A methionine at the very start of the target chain lies in the site studied here, along with exposed backbone, charged side chains and two helical phenylalanines. The target is a DUF2325 domain-containing protein from Deferribacterales, possibly just one domain of it. The binder is an antibody Fv, with heavy (HC) and light (LC) chains each numbered sequentially. All structures and binding effects here are predictions, and none has been measured.

Target sequence: MTVSIVGGLDRLEKDYINAGKTLGVKTKVILKKQTHIADILENSDAIVLLTSNIAHGVASKARNISKQKNVPLFQVHNCSVKSVGGTIEKCLKLFDSGECMGDCINCSQFAKNA

Starting design: VH: EVKLLESGPGLVQPSQTLSLTCTVSGFSLNFFGVSWVRQPPGKGLEWIAAIFRGGDTDYNSALKSRLSINRDTSKSQVFLKMNSLQTEDTAIYFCTRQPNSDGFFYWGPGTMVTVSS VL: DIQMTQSPPSLSASLGDKVTITCQASQDIDMDVAWYQQKPGKAPRQLIRYGVPSTLGTPSRFSGSGSGRDFSFSISNVASEDIASYYCLQYDNLFTFGAGTKLEIK

Predicted structure:
């Protein structure tokens, strides 16, 4: 499972990656606007959008890709490592059991037509 | 509860076309794809084809010229076709849920295909 | 294409032994490896992915390690229910299974 983390604190990038690794989840951290952000996000299994520390243009692009490419997206205000780790656990629960948590943009359709 | 179930003809003759169906439940084909994996009797596992949640397809390079994979998302079905069957295509064929970037956790029980004259 | 060289092709072990199975990738695949157990007539069961148990239900005697090109899967305290074939899978670029390892109990 690959989760893209969009936003957060530069100094916590390694800690975000390690939180995912402990859960068996490969993470990609996108802190700033960059080329190829669309390719990274659309190939992810889920997106974690950290709303407290993110440029508006990057946030809008992540939300658009989530809708256009059916990538589940979790919005989280708190960018702490604990909050990110907890959200990665929600991503795993979504994939393992179909359990949809309230802050996921398109998760309600996850089991639709099944 | 995630479930996958293969269905197919069982017995086919050489040079014919194999048609397999994977019927899924407990998830949407809009969010997950399906891969096909085969296993000849007494031999190892071989990945052969995938269709991803966006409709993009990939094939095992050795088999690509003979394979096509399609889906009907409204019916929760994925279809595999293999042309120009030979006896070495005799195998159990499994369908499995395909995440965008992960291995295979959920599997169907498999369906046996025997290619024999 | 990425190739996975799995060793050994077969193992014979006594109850309580520790056994180790290896896979070598033809290129760097980070940690994108999963390990499967398959019993006769059954679909494969994923035990390990990305170096960790696939579920909380994976018995703790199963473990996986490695990164880059060299990967190991170990069974500690081998039990009779561990009689099966075992496969590695790389999922870094498309999908390639190792050739498999048959485990038998003496």
């Amino acid at each position: 499972m690959t989760v893209s983390i969009v936003g957060g604190l530069d100094r916590l990038e390694k800690d975000y990656i390690n939180a995912g690794k402990t859960l068996g989840v490969k993470t990609k951290v996108i802190l700033k606007k960059q080329t190829h952000i669309a390719d990274i996000l659309e190939n992810s299994d889920a997106i974690v959008l950290l709303t407290s520390n993110i440029a508006h243009g990057v946030a809008s692009k992540a939300r658009n890709i989530s809708k256009q490419k059916n990538v589940p997206l979790f919005q989280v205000h708190n960018c702490s490592v604990k909050s990110v780790g907890g959200t990665i656990e929600k991503c795993l629960k979504l994939f393992d059991s179909g359990e949809c948590m309230g802050d996921c943009i398109n998760c309600s359709q996850f089991a639709k037509n099944a | 509860e995630v479930k996958l179930l293969e269905s197919g003809p069982g017995l086919v003759q050489p040079s014919q076309t194999l048609s397999l169906t994977c019927t899924v439940s407990g998830f949407s084909l809009n969010f997950f794809g399906v891969s096909w994996v085969r296993q000849p009797p007494g031999k190892g596992l071989e990945w052969i084809a995938a269709i991803f949640r966006g409709g993009d397809t990939d094939y095992n390079s050795a088999l690509k010229s003979r394979l096509s994979i399609n889906r009907d998302t409204s019916k929760s079905q994925v279809f595999l076709k293999m042309n120009s069957l030979q006896t070495e295509d005799t195998a159990i064929y499994f369908c499995t849920r395909q995440p965008n970037s992960d291995g295979f956790f959920y599997w169907g029980p498999g369906t046996m295909v025997t290619v024999s004259s | 294409d990425i190739q996975m060289t799995q060793s050994p092709p077969s193992l014979s072990a006594s109850l309580g032994d520790k056994v180790t199975i290896t896979c070598q990738a033809s290129q760097d695949i980070d940690m994108d490896v999963a390990w499967y157990q398959q019993k006769p007539g059954k679909a494969p069961r994923q035990l390990i992915r990305y170096g960790v148990p696939s579920t909380l239900g994976t018995p703790s005697r199963f473990s996986g390690s490695g990164s880059g090109r060299d990967f190991s899967f170990s069974i500690s305290n081998v039990a009779s229910e561990d009689i099966a074939s075992y496969y590695c899978l790389q999922y870094d670029n498309l999908f390639t299974f190792g050739a498999g390892t048959k485990l038998e109990i003496k």

Residues marked HC or LC are the antibody's, and the rest are the target's. Initially, HC CDR1 lies against Phe95 and Phe110, HC CDR3 hydrogen-bonds around Met1 and Asp45, and LC Asp30 and Asp32 pair with Lys26. Each design is compared with the working design, the best so far, and its changes are kept only if it improves on that.

## HC 28 and LC 50

What happens when HC serine 28 to isoleucine is paired with LC tyrosine 50 to glutamine? Predicted binding is far weaker, with no reliable pose. HC Ser28 only grazed Gln109 and Phe110, while LC Tyr50 rested on Lys21, Gly24, Val25 and Lys26. Losing that ring is a plausible cause, but the two changes cannot be separated.

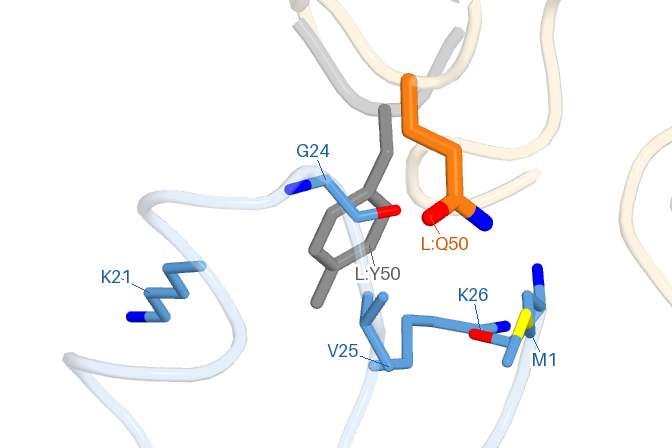
LC tyrosine 50 to glutamine is shown with Met1, Lys21, Gly24, Val25 and Lys26, the old side chain in gray, the new in orange and target residues in blue. These views use one predicted model apiece and draw its polar contacts as dashes; only those that persist from model to model count as bonds in the text.

## Tryptophan at LC 50

How does LC tyrosine 50 to tryptophan fare alone? It is computed to be strongly unfavorable, and the complex cannot be modelled with confidence. Tryptophan is still aromatic, but its double ring may not fit the surface around Gly24 that tyrosine covers.

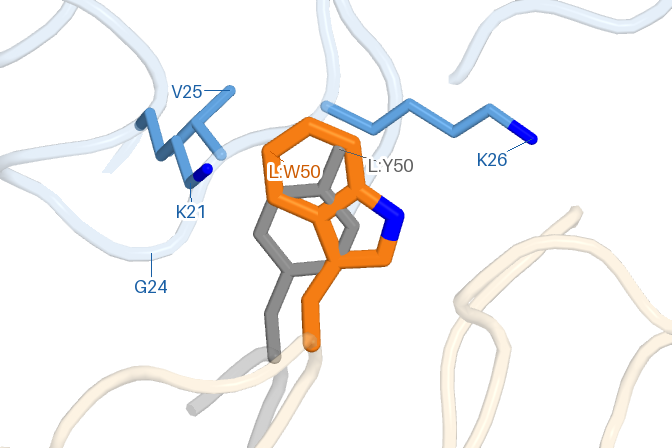
LC tyrosine 50 to tryptophan is shown with Lys21, Gly24, Val25 and Lys26.

## Serine at HC 30

What follows from HC asparagine 30 to serine, in CDR1? Predicted binding is about the same, so asparagine stays. Both residues hydrogen-bond to Asn70 through their own backbone, which probably explains the tolerance.

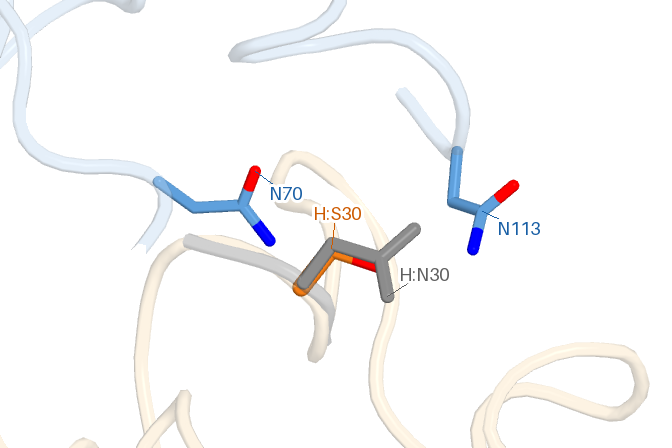
HC asparagine 30 to serine is shown with Asn70 and Asn113.

## Isoleucine at LC 50

What about LC tyrosine 50 to isoleucine? Predicted binding is much weaker, and no dependable pose emerges. Isoleucine is hydrophobic but branched, with no flat face to lay over Gly24 and between the lysines. Together with the tryptophan result, this suggests that tyrosine's particular size and shape matter.

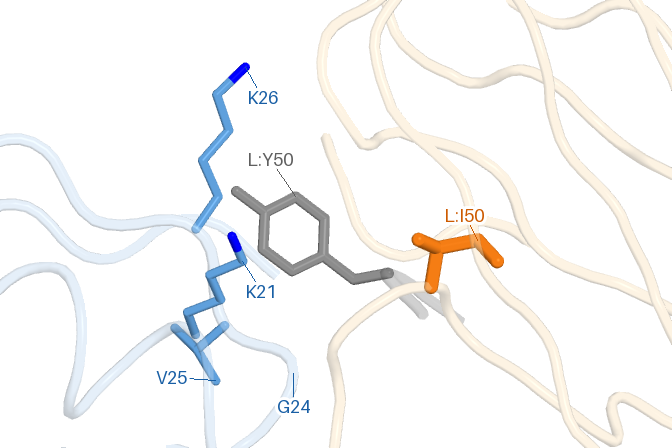
LC tyrosine 50 to isoleucine, overlaid on the earlier pose, is shown with Lys21, Gly24, Val25 and Lys26.

## HC 100 and 101

How does CDR3 respond to HC asparagine 100 to serine with HC serine 101 to tyrosine? The pair is computed to be very unfavorable, leaving the pose uncertain. HC Asn100 hydrogen-bonded to the backbone of Glu42 and Ser44, HC Ser101 to Met1 and Thr2, and both reached Asp45 through their backbone. Shortening one or enlarging the other could disrupt this network.

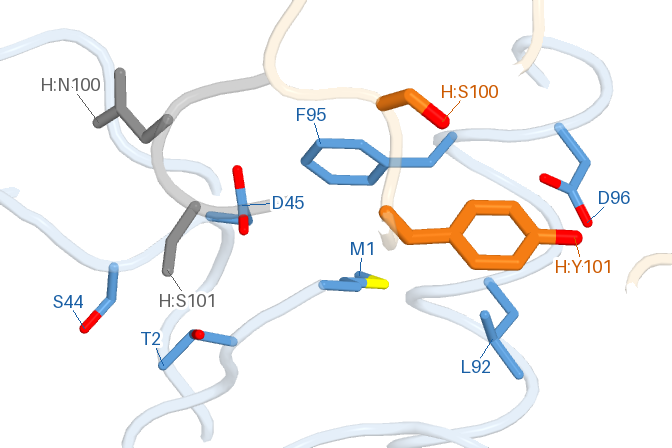
HC asparagine 100 to serine and serine 101 to tyrosine, overlaid on the earlier pose, are shown with Met1, Thr2, Ser44, Asp45, Leu92, Phe95 and Asp96.

## Tryptophan at HC 102

What does HC aspartate 102 to tryptophan do? Predicted binding is weaker. Tryptophan keeps the packing on Met1 and adds Leu92 and Phe95, but gives up aspartate's hydrogen bond to the Met1 backbone. HC Ser101 gains contacts, while bonds from HC Asn30 to Asn70 and HC Asn100 to Glu42 disappear. The added hydrophobic contact apparently does not repay this rearrangement.

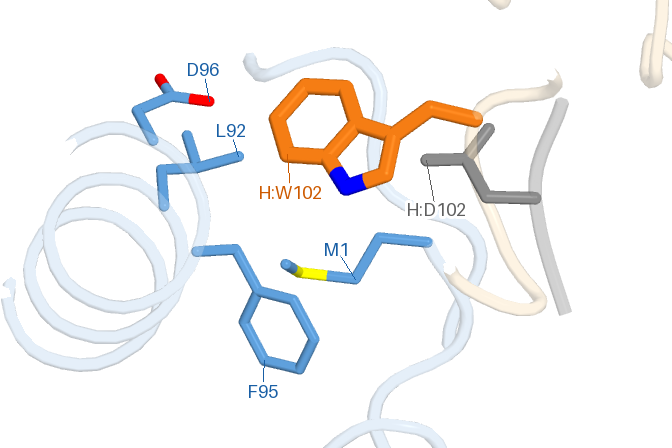
HC aspartate 102 to tryptophan is shown with Met1, Leu92, Phe95 and Asp96.

## Asparagine at LC 49

What comes of LC arginine 49 to asparagine, in the framework? Binding is predicted to be far weaker, without a trustworthy pose. Arginine only brushed Leu23, Gly24, Leu92 and Asp96, too lightly to explain the loss. It may offer favorable charge near Asp96 or support neighboring LC Tyr50.

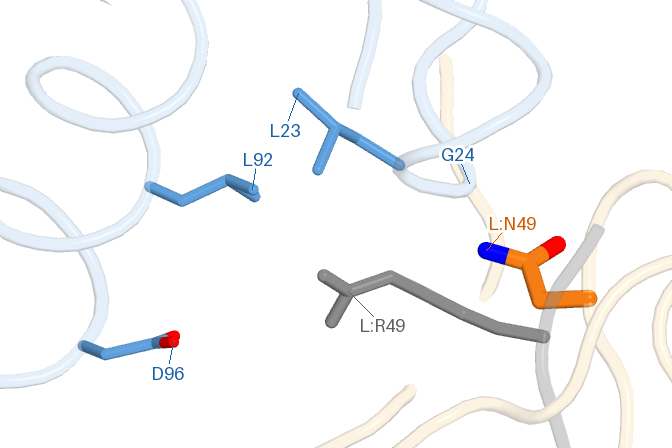
LC arginine 49 to asparagine is shown with Leu23, Gly24, Leu92 and Asp96.

## HC 32 and 52

What if HC phenylalanine 32 to leucine accompanies HC phenylalanine 52 to tryptophan? Predicted binding is stronger, and both enter the working design. Leucine packs against Phe95 and Phe110 as the old ring did, while HC 52 has no lasting target contact in either form. HC Asn100 and Ser101 gain hydrogen bonds to the backbone of Asn43 and Thr2, respectively. The loops may sit better, though this design cannot say which change is responsible.

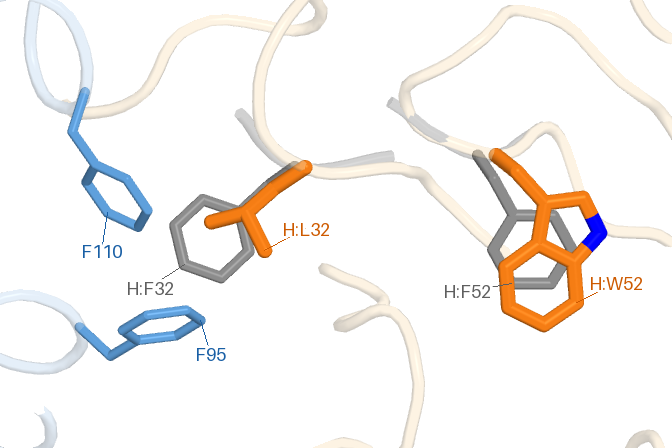
HC phenylalanine 32 to leucine and phenylalanine 52 to tryptophan are shown with Phe95 and Phe110.

## Aspartate at HC 32

Where does HC leucine 32 to aspartate lead? It is computed to be highly unfavorable, and the pose becomes unreliable. Leucine covered Phe95 and Phe110, and a carboxylate there would probably shed water without finding a polar partner.

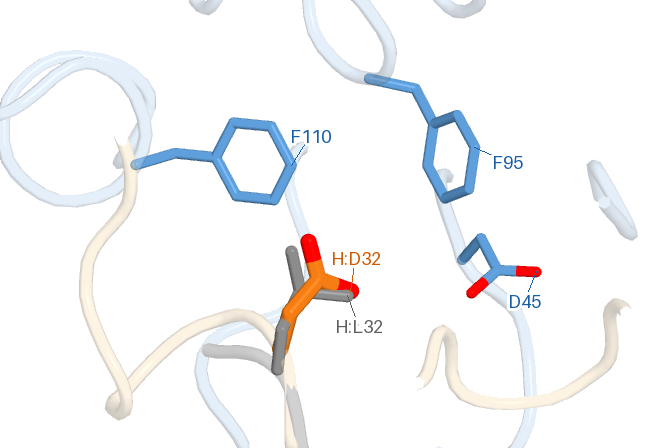
HC leucine 32 to aspartate is shown with Asp45, Phe95 and Phe110.

## Lysine at HC 53

How does HC arginine 53 to lysine, in CDR2, compare? Predicted binding hardly moves, and arginine is retained. Arginine hydrogen-bonds to the backbone of Glu42 and Ser44, whereas lysine reaches that of Glu42, Lys69 and Asn70. HC Asn100 also shifts from Asn43 to Ser44. Either long, positive side chain seems able to find carbonyl oxygens here.

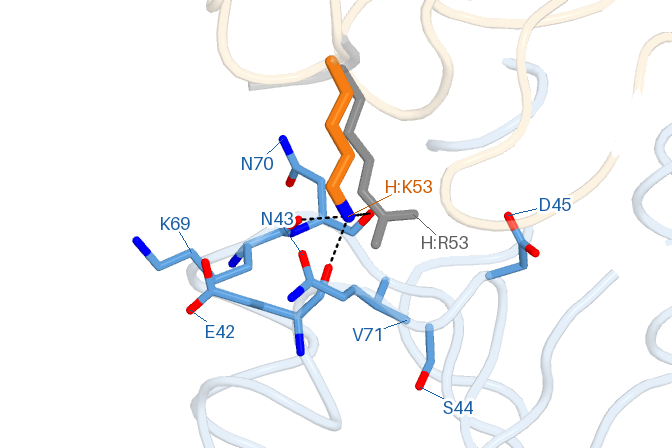
HC arginine 53 to lysine is shown with Glu42, Asn43, Ser44, Asp45, Lys69, Asn70 and Val71.

## Glutamate at HC 27

What is the effect of HC phenylalanine 27 to glutamate? Predicted binding is much weaker, with no well-defined pose. The ring had only glancing contact with Phe110, Ala111 and Asn113, so the interface offers little explanation. Phenylalanine here often supports the fold of CDR1, which a charge could disturb.

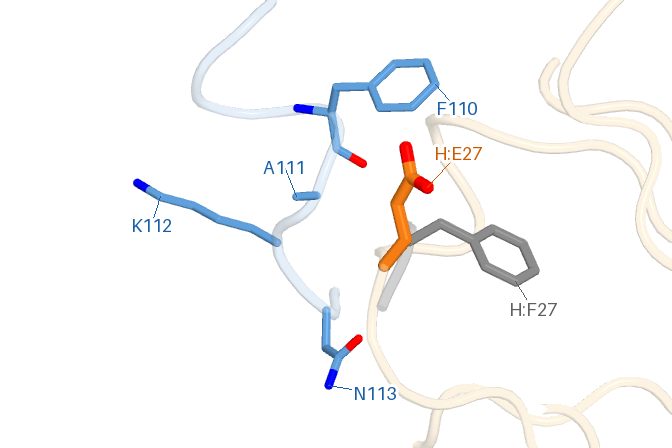
HC phenylalanine 27 to glutamate, overlaid on the earlier pose, is shown with Phe110, Ala111, Lys112 and Asn113.

## Asparagine at HC 53

How does HC arginine 53 to asparagine turn out? The change is computed to be strongly unfavorable, and the antibody cannot be placed reliably. Asparagine can donate hydrogen bonds, but it is short and neutral. Since lysine is tolerated, reaching the backbone around Glu42 likely takes length, positive charge or both.

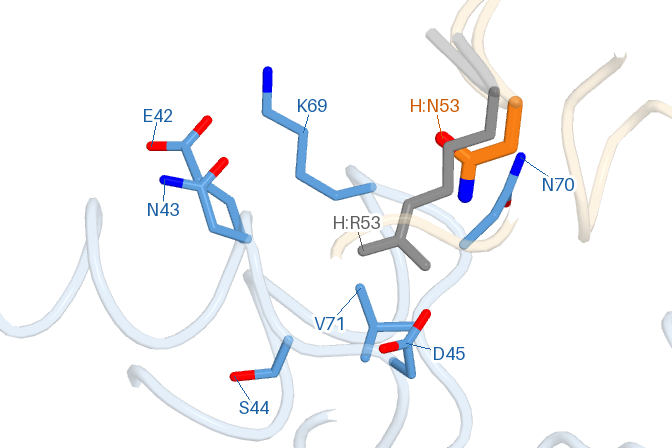
HC arginine 53 to asparagine is shown with Glu42, Asn43, Ser44, Asp45, Lys69, Asn70 and Val71.

## Lysine at HC 105

What happens with HC phenylalanine 105 to lysine, in CDR3? It is computed to be favorable and joins the working design. Phenylalanine made no consistent target contact, whereas lysine forms a salt bridge with Asp96. That pairing probably outweighs the backbone hydrogen bonding lost between HC Ser101 and Thr2.

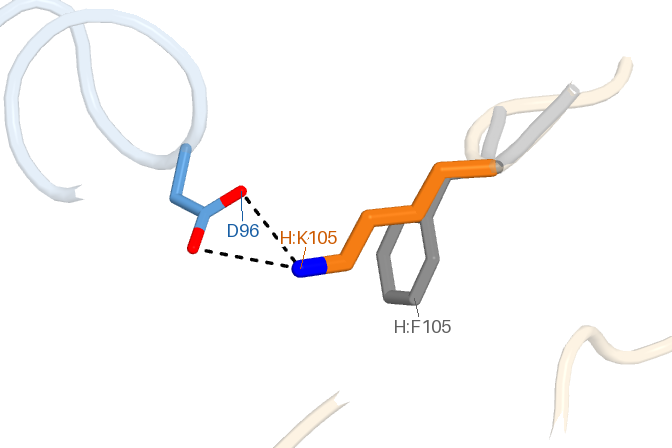
HC phenylalanine 105 to lysine is shown with Asp96.

## Tyrosine at HC 31

What does one hydroxyl do, in HC phenylalanine 31 to tyrosine? Predicted binding becomes far weaker. Tyrosine still packs on Asn70, Asn106, Gln109 and Phe110, but no longer on Pro72. That small difference hardly explains so large an effect, though the hydroxyl may be crowded or lack a partner.

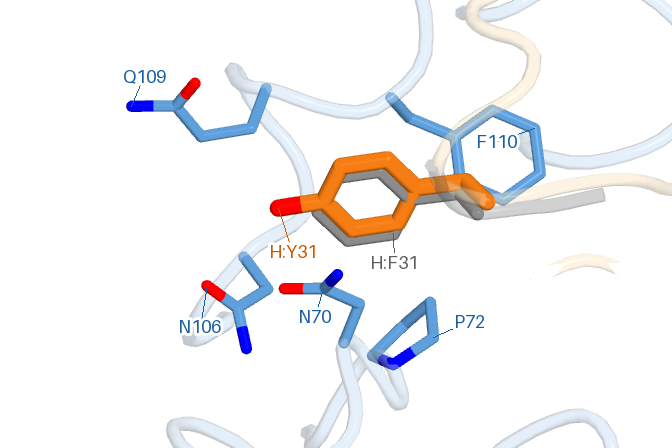
HC phenylalanine 31 to tyrosine is shown with Asn70, Pro72, Asn106, Gln109 and Phe110.

## HC 98 and LC 31

How do HC glutamine 98 to arginine and LC methionine 31 to glutamate fare together? They are computed to be very unfavorable. Glutamate forms a salt bridge with Lys21, which methionine only skimmed, and neither residue at HC 98 steadily touches the target. Altered contacts at HC Pro99, Asn100 and Ser101 hint at a shifted CDR3, but neither change can be singled out. A new salt bridge does not guarantee a better design.

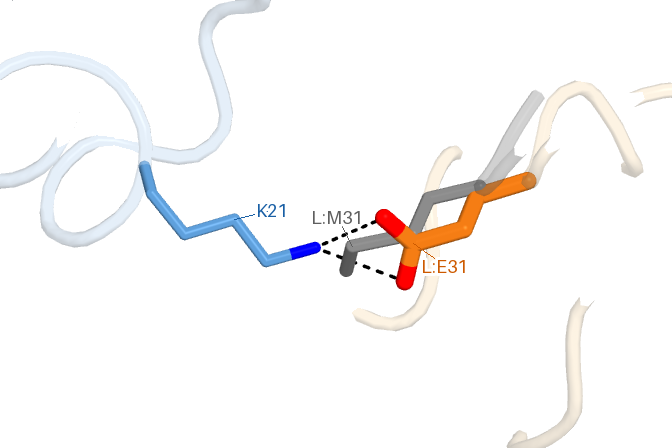
LC methionine 31 to glutamate is shown with Lys21.

## Phenylalanine at HC 32

What if HC leucine 32 to phenylalanine restores the starting residue? Predicted binding is weaker. Both pack on Phe95 and Phe110, but with the ring, the backbone hydrogen bond between HC Ser28 and Phe110 is lost. With HC Trp52 present in both designs, this isolates a benefit of leucine, whose smaller size may let CDR1 settle closer.

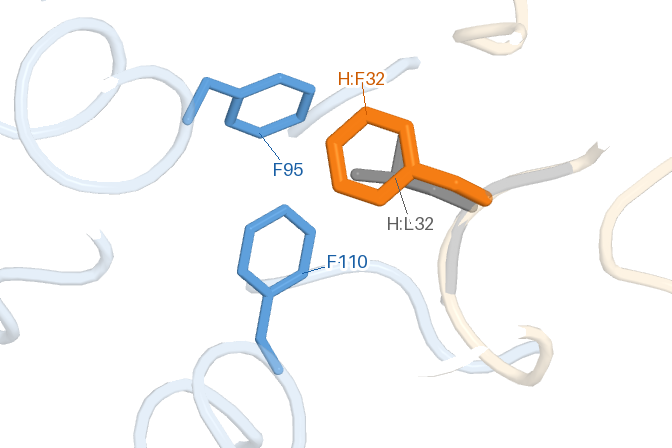
HC leucine 32 to phenylalanine is shown with Phe95 and Phe110.

## Serine at HC 58

What results from HC aspartate 58 to serine, in CDR2? Binding is predicted to be stronger, and the change is kept. Neither residue makes a sustained target contact, so the reason is unclear, though removing a negative charge could act indirectly.

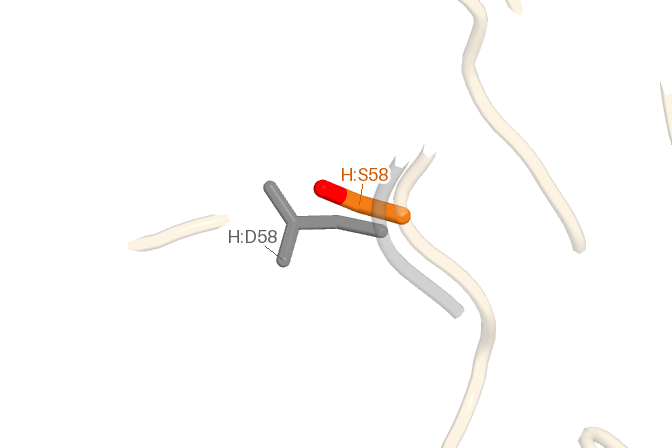
HC aspartate 58 to serine is shown with no target residue close enough to draw.

## What the target asks of a binder

The best design overall carries HC Leu32, Trp52, Ser58 and Lys105, with an unchanged LC. Its interface is modelled confidently, and its predicted binding is far stronger than at the start.

Final design: VH: EVKLLESGPGLVQPSQTLSLTCTVSGFSLNFLGVSWVRQPPGKGLEWIAAIWRGGDTSYNSALKSRLSINRDTSKSQVFLKMNSLQTEDTAIYFCTRQPNSDGFKYWGPGTMVTVSS VL: DIQMTQSPPSLSASLGDKVTITCQASQDIDMDVAWYQQKPGKAPRQLIRYGVPSTLGTPSRFSGSGSGRDFSFSISNVASEDIASYYCLQYDNLFTFGAGTKLEIK

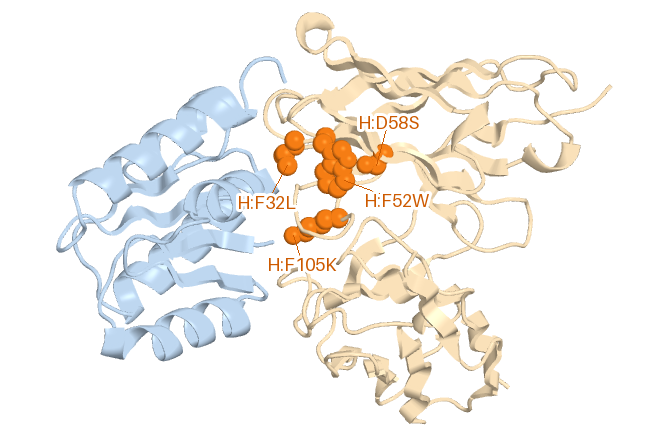
The final complex is shown with the target in pale blue, the binder in pale orange and the changed side chains as orange spheres.

The predictions favor closely fitted hydrophobic residues around Phe110: phenylalanine at HC 31, and leucine at HC 32, which also meets Phe95. They favor tyrosine at LC 50 over Gly24, arginine or lysine at HC 53 for the backbone near Glu42, and lysine at HC 105 for Asp96. Compact polar residues at HC 100 to 102 hold the region around Met1 and Asp45, while LC Asp30 and Asp32, never varied, pair with Lys26.

The predictions argue against negative charge at HC 27 or 32, tryptophan at HC 102, tyrosine at HC 31 and asparagine at HC 53 or LC 49. Residues with little direct contact deserve care too, since changing them can move predicted binding in either direction.